A binder for this site on the carrier domain-containing protein from Nocardia terpenica had to solve two chemical problems at once. It had to cover hydrophobic side chains on a largely helical surface, and it had to accommodate the polar and charged groups among them, which are costly to bury without a partner. All structures and outcomes described here were computed from models of the interface, and none was measured.

Target sequence: MSDSVEPGADVVAWHITESWRRALGVPEIADDDDFFELGGNSLLVTRIVSYLRRELQVEVEMLQVFDTSCFGEFRSVVEESVARSKESAHER

Starting antibody Fv: VH: QVQLKESGPGLVAPSQSLSITCTVSGFSLTRSEINWIRQPPGKGLEWLGMILNPRFLDYNSALKSRLSITKDNSKSQVFLKMNSLQTDDTARYYCARTELNLKDPNLIDYWGQGTLVTVSA VL: DIQMTQTTSSLSASLGDRVTISCRASHDIDDELNWYQQKPDGTLKLLIYYASNLESGVPSRFSGSGSGTDYSLTISNLEQEDVATYFCQQFNRYPLTFGGGTKLEIK

This is the structural model for those sequences.
Amino acid sequence: MSDSVEPGADVVAWHITESWRRALGVPEIADDDDFFELGGNSLLVTRIVSYLRRELQVEVEMLQVFDTSCFGEFRSVVEESVARSKESAHER
Amino acid sequence: QVQLKESGPGLVAPSQSLSITCTVSGFSLTRSEINWIRQPPGKGLEWLGMILNPRFLDYNSALKSRLSITKDNSKSQVFLKMNSLQTDDTARYYCARTELNLKDPNLIDYWGQGTLVTVSA
Amino acid sequence: DIQMTQTTSSLSASLGDRVTISCRASHDIDDELNWYQQKPDGTLKLLIYYASNLESGVPSRFSGSGSGTDYSLTISNLEQEDVATYFCQQFNRYPLTFGGGTKLEIK
Repeated sequence: MSDSVEPGADVVAWHITESWRRALGVPEIADDDDFFELGGNSLLVTRIVSYLRRELQVEVEMLQVFDTSCFGEFRSVVEESVARSKESAHER
Repeated sequence: QVQLKESGPGLVAPSQSLSITCTVSGFSLTRSEINWIRQPPGKGLEWLGMILNPRFLDYNSALKSRLSITKDNSKSQVFLKMNSLQTDDTARYYCARTELNLKDPNLIDYWGQGTLVTVSA
Repeated sequence: DIQMTQTTSSLSASLGDRVTISCRASHDIDDELNWYQQKPDGTLKLLIYYASNLESGVPSRFSGSGSGTDYSLTISNLEQEDVATYFCQQFNRYPLTFGGGTKLEIK
């Protein structure tokens, strides 16, 4: 049985960091890290998107990763998307 | 309609350079990844590389020293250059799009018709 | 590099038949595999993506299956328009690599 738990802000941030850490194979991610400088490519973007859909139930477009190649910017975009997803569910 | 069309020299002598132009229409090249793939006659497909932009560019490592892929967004064109041609570089050369606006898989979804390049003395 | 192997290079079948084309990867590719159809004139078209998902506009008689290193494309109720060469392609890592192709003919 899968757990149905809405993640808190700390858990959301942790999963966003984990998505890059796993895809890029690095132990740590800093806010100013450049996705391209860490060896990112479009295949790794696909893995980031898939991870975030699975763990945070958020749909992230591949181009959002390319457009926000600094981690801090990327995290902000995804956090906003998670917040908007919760907002839509409550309005129903 | 999404279209890609390759234009190349047809016949090239050994040791010379190959230049092929991929002209696209029906989509924004600025935000699209373009792949180059070749197929020797009667054989399989070989990925040569891809470009989204100068920072997001990859080559097949086996051919990297001879390849250059560049992109001119204002002309809707992508260029393949290959140096030091030999007869085994004879192939049909394709350009193909990876759609990056999709929320899911990194797919090569549209292909050009391909252009035949023959390397012969 | 991940090597993709299609051991059957040519296959002959009758209209209405069910055919299965196999593809094996040298490494686990975690369903990151596509299937392409190449018509005799050389034009290529995506059929199946992510091992089992049918591309829009592709007839439902095409299906994909498999996992890990072993994958298959199945064509049910074979039609004349299915005369083509079929390629598997992995996107687990660069360079992108293709199987050698399986040419399908109608006898």

Binder residues carry the prefix H: or L: for the heavy or light chain, and target residues have no prefix. Numbering runs sequentially along each chain.

In the starting model, H:F56 lay against F36, N41, S42 and F66, while H:R31, H:L52 and H:L100 together covered M62, L63 and F66. H:E33, H:N106 and L:Y94 hydrogen-bonded to S42, and salt bridges joined H:R55 to D34 and L:E32 to R47. Each round mutated the incumbent, meaning the best design so far.

Round 1 changed E to R at position L:32, Y to R at L:50 and Y to G at L:94. Predicted binding fell sharply. L:Y50 had made no steady contact, but L:E32 had paired with R47, and L:Y94 had covered N41 and L43 while bonding to S42. The mutant could not be placed reliably, so charge repulsion and the missing ring were only plausible causes. The starting design remained the incumbent.

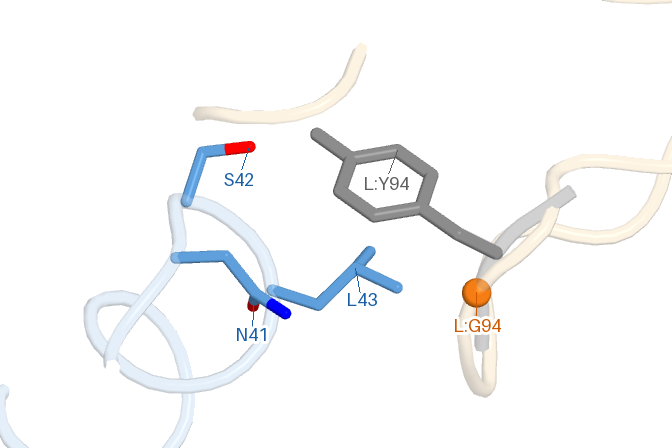
Y to G at L:94, with the old side chain gray, the new residue orange and target N41, S42 and L43 blue. Here and below, any dashes link polar atoms that lie close in one sampled model; a bond that most other predictions lack is treated as absent in the text.

Round 2 changed R to H at position H:31, N to I at H:101 and Y to G at L:94. Carrying these, the design was predicted to be a far weaker binder than the incumbent, which was kept. H:R31 had rested on L63, whereas H:N101 had no steady partner. Again no trustworthy pose emerged. Suspicion fell on the glycine common to both rounds, since glycine removes packing surface and can loosen a loop.

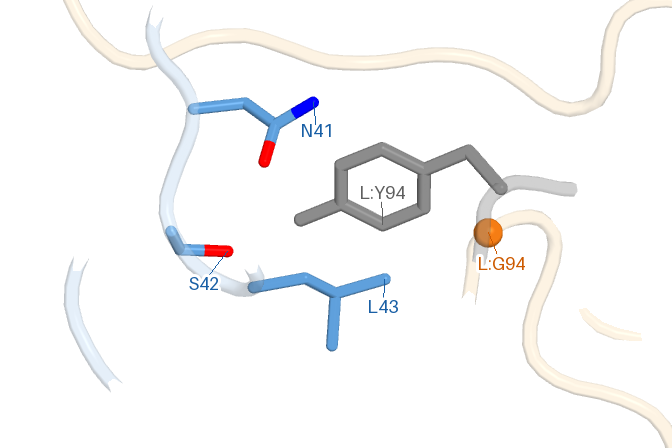
Y to G at L:94, beside target N41, S42 and L43.

Round 3 changed F to H at position H:56, Y to T at L:50 and Y to I at L:94. With these in place, the target was expected to be engaged about as well as before, and the incumbent stayed. H:H56 kept only the F36 contact, H:R55 lost D34 and F36, and L:50 still had no steady partner. However, L:I94 preserved the packing on N41 and L43, and L:L96 also reached L43. Hydrophobic bulk at L:94 therefore seemed more important than its hydrogen bond.

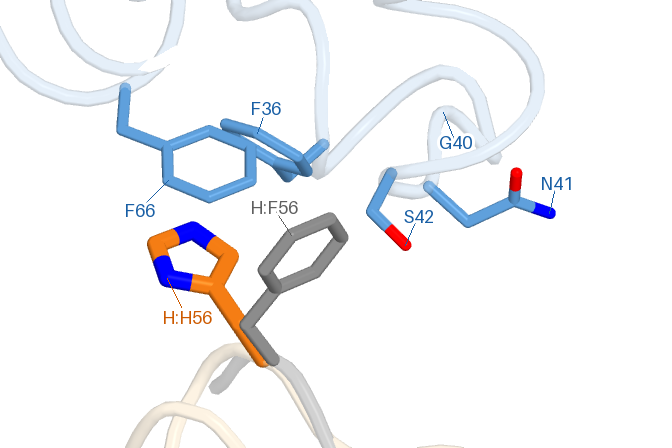
F to H at H:56, with target F36, N41, S42 and F66.

Round 4 changed N to E at position H:101, P to H at H:105 and E to Y at L:32. The binder bearing them was predicted to engage the target more tightly, and became the incumbent. L:Y32 traded the salt bridge for packing against R47, and L:L96 gained contact with L43. H:H105 brushed M62 as well as T46, while H:101 remained without a steady contact. An aromatic ring can suit arginine's flat, charged end without the cost of desolvating a carboxylate, although its share of this gain was not isolated.

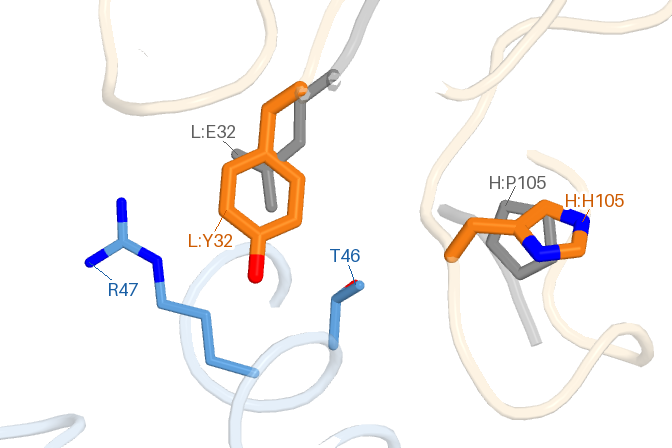
E to Y at L:32 and P to H at H:105, near target T46 and R47.

Round 5 changed R to V at position H:31, Y to L at L:32 and F to M at L:91. Computed binding decreased, so the mutations were dropped. H:V31 lost the arginine's packing on L63 and its salt bridge with D67. L:L32 still met R47, but L:M91 only grazed L43, where phenylalanine had packed. H:R55 also lost D34, and H:F56 lost N41, suggesting an accumulation of losses across the site.

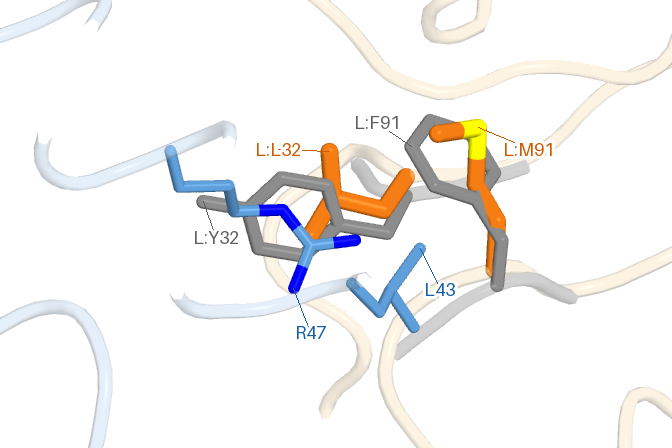
F to M at L:91 and Y to L at L:32 near target L43 and R47, with the old binder overlaid on the new pose.

Round 6 changed R to K at position H:55, F to S at L:91 and Y to D at L:94. This variant was modelled as a much weaker binder and discarded. H:R55 had contacted D34 and F36, and both light-chain rings had covered L43. No dependable pose was found, but small polar residues would be poor neighbours for that leucine.

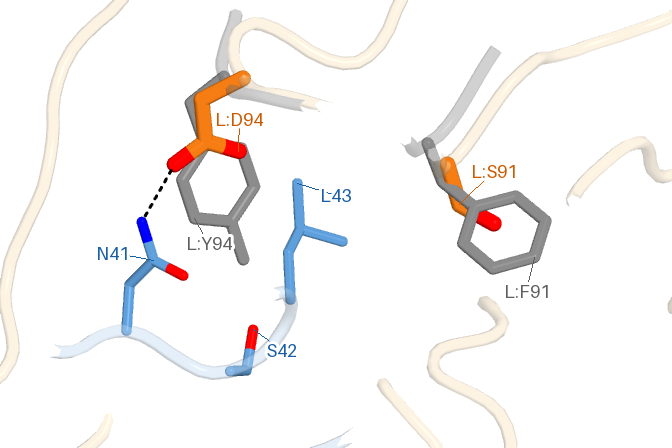
Y to D at L:94 and F to S at L:91, beside target N41, S42 and L43.

Round 7 changed L to Q at position H:100, K to I at H:103 and D to T at H:104. The target was predicted to be held about as well as by the incumbent, which stayed. H:Q100 merely brushed M62, where leucine had packed against M62 and F66. H:I103 left E59 for glancing contacts with T46 and R53, while H:T104 firmed up a faint contact with S50. Either these effects offset one another, or this stretch of loop contributed little.

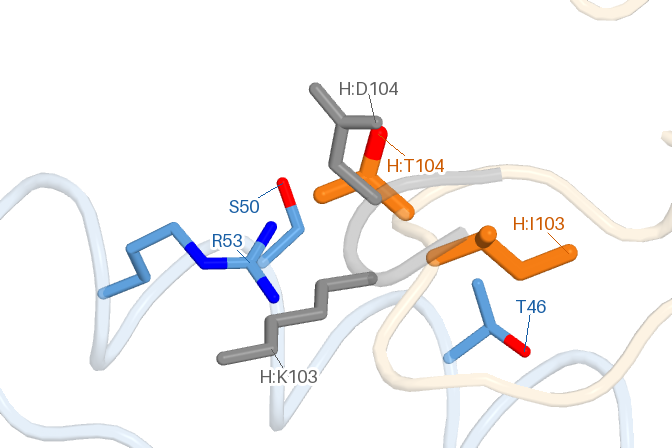
K to I at H:103 and D to T at H:104 near target T46, S50 and R53, with the old binder overlaid on the new pose.

Round 8 changed L to F at position H:52, F to Y at H:56 and L to S at H:102. The resulting binder was computed to grip the target more tightly, and all three mutations were carried forward. H:F52 reached L63 in addition to F66. H:Y56 retained packing on F36, N41, S42 and F66 and added hydrogen bonds to the backbone and side chain of S42. H:102 only skimmed M62 before and after. Both rings plausibly helped, one by covering more hydrophobic surface and the other by bringing a hydroxyl to a serine.

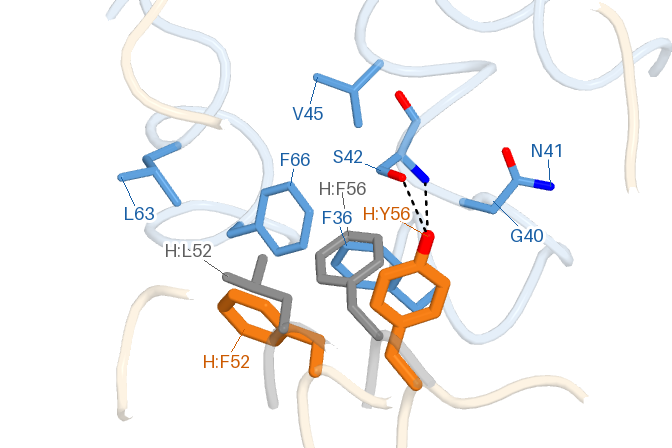
F to Y at H:56 and L to F at H:52, with target F36, N41, S42, L63 and F66.

Round 9 changed N to V at position H:106, F to N at L:91 and R to E at L:93. Predicted binding increased, giving a new incumbent. H:V106 gave up hydrogen bonds to S42 but packed against S42, L43 and M62. L:N91 loosened contact with L43, which L:93 still only grazed. L:N92 gained a hydrogen bond to R47, while H:K103 lost E59. Valine may have suited its hydrophobic neighbours, and the charge reversal may have made the light chain more hospitable to R47.

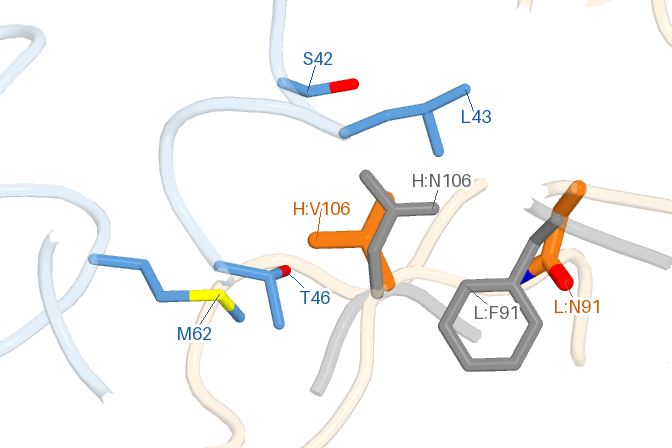
N to V at H:106 and F to N at L:91, with target S42, L43, T46 and M62.

Round 10 changed F to L at position H:52, Y to Q at L:32 and N to R at L:91. Carrying these, the design was expected to bind far more weakly, and was set aside. H:L52 kept F66 but lost L63, and L:Q32 no longer held R47. L:R91 bonded to S42 and packed against L43, yet these additions apparently could not make up for the missing rings.

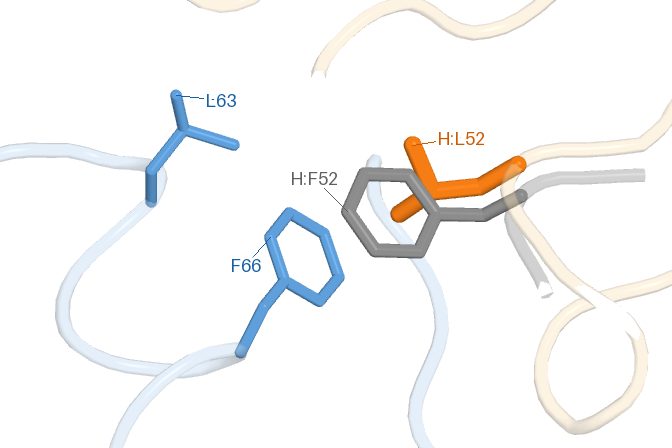
F to L at H:52, beside target L63 and F66.

Round 11 changed F to V at position H:52, E to N at H:101 and H to D at H:105. With these in place, modelled engagement was far poorer, and the incumbent stood. Contacts at H:101 and H:105 remained marginal. H:V52 lost L63, and the unchanged H:Y56 lost both its N41 contact and its bonds to S42, hinting that the ring at H:52 helped position the tyrosine.

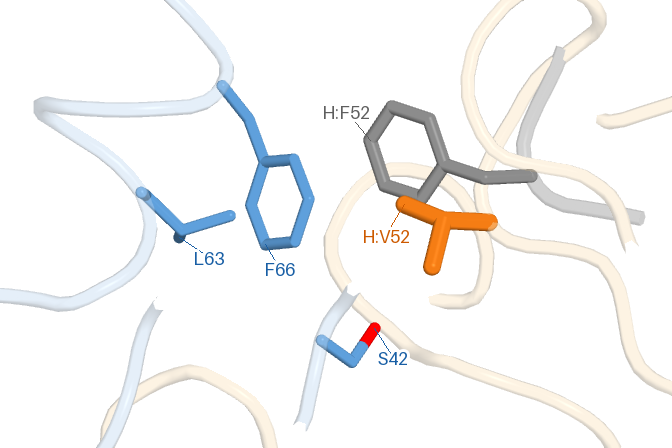
F to V at H:52, with target S42, L63 and F66.

Round 12 changed F to D at position H:52, Y to I at H:56 and E to Y at L:93. This binder was predicted to hold the target much less tightly, and was not kept. Its pose was too uncertain to interpret. L:E93 had scarcely touched L43, so likelier causes were the loss of the tyrosine's bonds to S42 and a charge introduced where phenylalanine had covered L63 and F66.

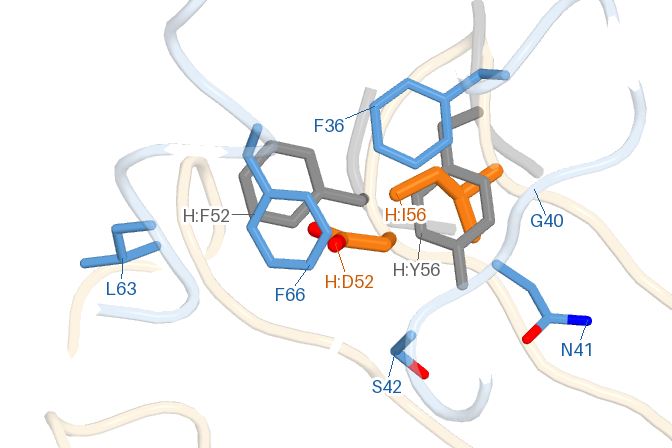
Y to I at H:56 and F to D at H:52, with target F36, N41, S42, L63 and F66.

Round 13 changed F to T at position H:52, Y to W at L:32 and Y to F at L:94. Computed binding declined, leaving the incumbent in place. H:T52 lost L63, and L:W32 only brushed T46 and R47 despite its larger ring. L:F94 kept its packing but could not bond to S42, from which H:Y56 also withdrew. Any of these losses could have contributed.

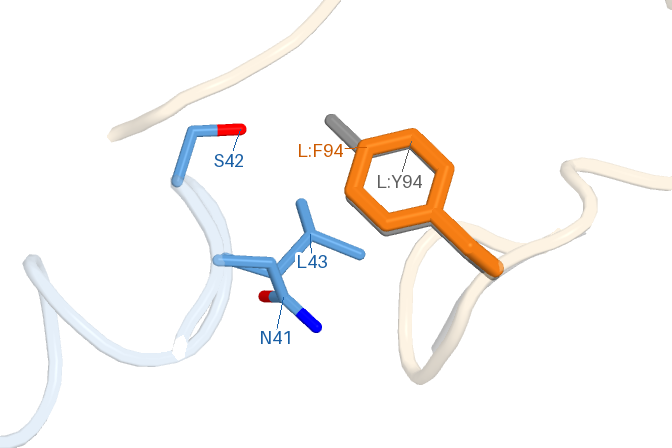
Y to F at L:94, beside target N41, S42 and L43.

Round 14 changed F to L at position H:52, L to F at H:100 and N to R at L:92. The variant was predicted to be a far weaker binder, and was rejected. H:L52 lost L63, while H:F100 exchanged L63 and F66 for M62. H:Y56 again parted from S42. L:R92 kept the backbone hydrogen bond to R47 but put a positive charge near it, probably adding repulsion to the lost packing.

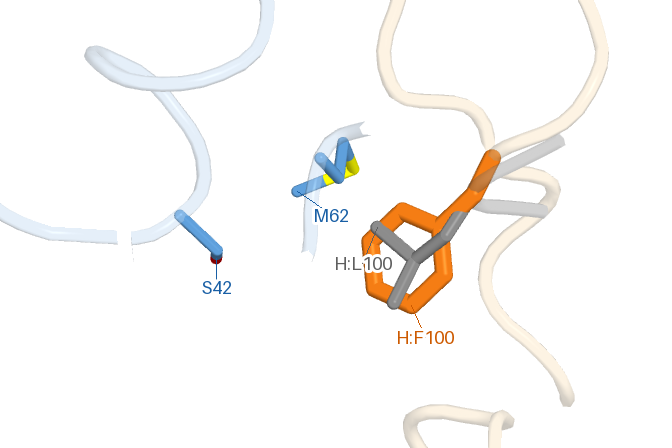
L to F at H:100 near target S42 and M62, with the old binder overlaid on the new pose.

Round 15 changed R to Y at position H:31, F to I at H:52 and Y to G at L:94. The target was expected to be engaged far less well, so the incumbent remained. The replaced residues had supplied the D67 salt bridge, a bond to S42 and packing on N41, L43, L63 and F66. As with the earlier glycines at L:94, no reliable pose showed what survived.

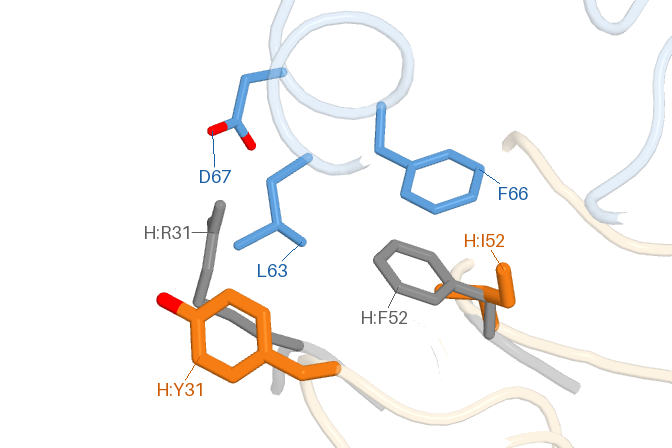
R to Y at H:31 and F to I at H:52, near target L63, F66 and D67.

Round 16 changed Y to F at position H:56, N to D at L:91 and E to Q at L:93. The binder bearing them was modelled as engaging much less tightly, and was dropped. H:F56 kept F36 and F66 but lost N41 and every interaction with S42, while both light-chain positions still made only faint contacts. This pointed to the missing hydroxyl, although the altered charges may also have mattered.

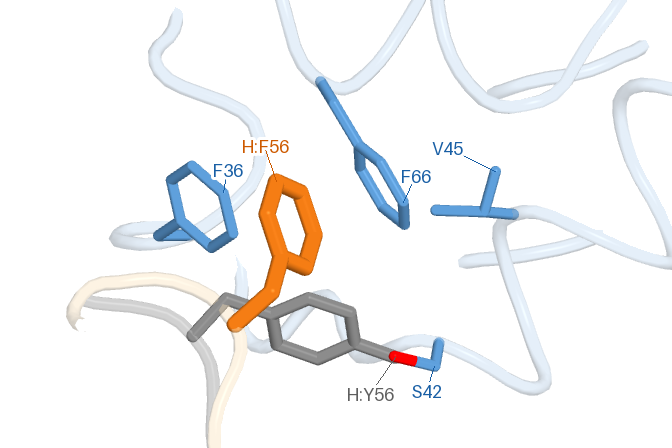
Y to F at H:56 near target F36, S42, V45 and F66, with the old binder overlaid on the new pose.

The best design was that of round 9, which combined the mutations of rounds 4, 8 and 9. It was predicted to bind far better than the start, with moderate confidence in its modelled interface.

Final sequence: VH: QVQLKESGPGLVAPSQSLSITCTVSGFSLTRSEINWIRQPPGKGLEWLGMIFNPRYLDYNSALKSRLSITKDNSKSQVFLKMNSLQTDDTARYYCARTELESKDHVLIDYWGQGTLVTVSA VL: DIQMTQTTSSLSASLGDRVTISCRASHDIDDYLNWYQQKPDGTLKLLIYYASNLESGVPSRFSGSGSGTDYSLTISNLEQEDVATYFCQQNNEYPLTFGGGTKLEIK

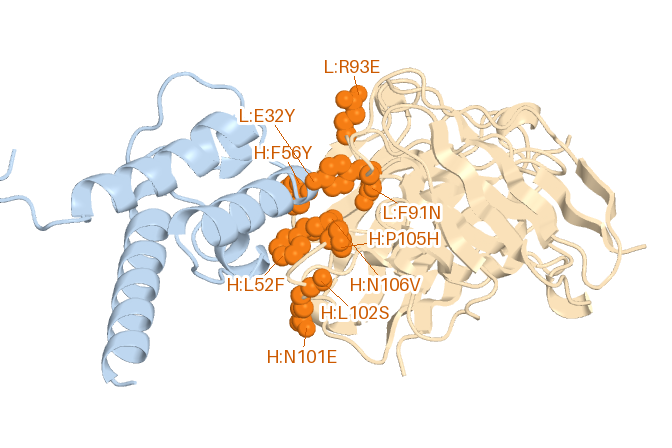
The final complex, with the target pale blue, the binder pale orange and side chains that differ from the start as orange spheres.

For this target, the predictions favored an aromatic core with hydrogen-bond partners for S42. That meant phenylalanine at H:52 to span L63 and F66, tyrosine at H:56 to cover F36 and F66 while bonding to S42, and a bulky residue at L:94 over N41 and L43. H:E33 also bonded to S42, while H:V106 and the more replaceable H:L100 added hydrophobic packing. R47 was best served by tyrosine at L:32 and asparagine at L:92. Salt bridges completed the interface, joining H:R31 to D67, H:R55 to D34 and E37, and H:D104 to R53.

The predictions disfavored designs with smaller residues at H:52, glycine or aspartate at L:94, or new arginines at L:32, L:91 or L:92. Because mutations always came in groups, each of these preferences was an inference, best supported where the pattern recurred, at H:52, H:56 and L:94.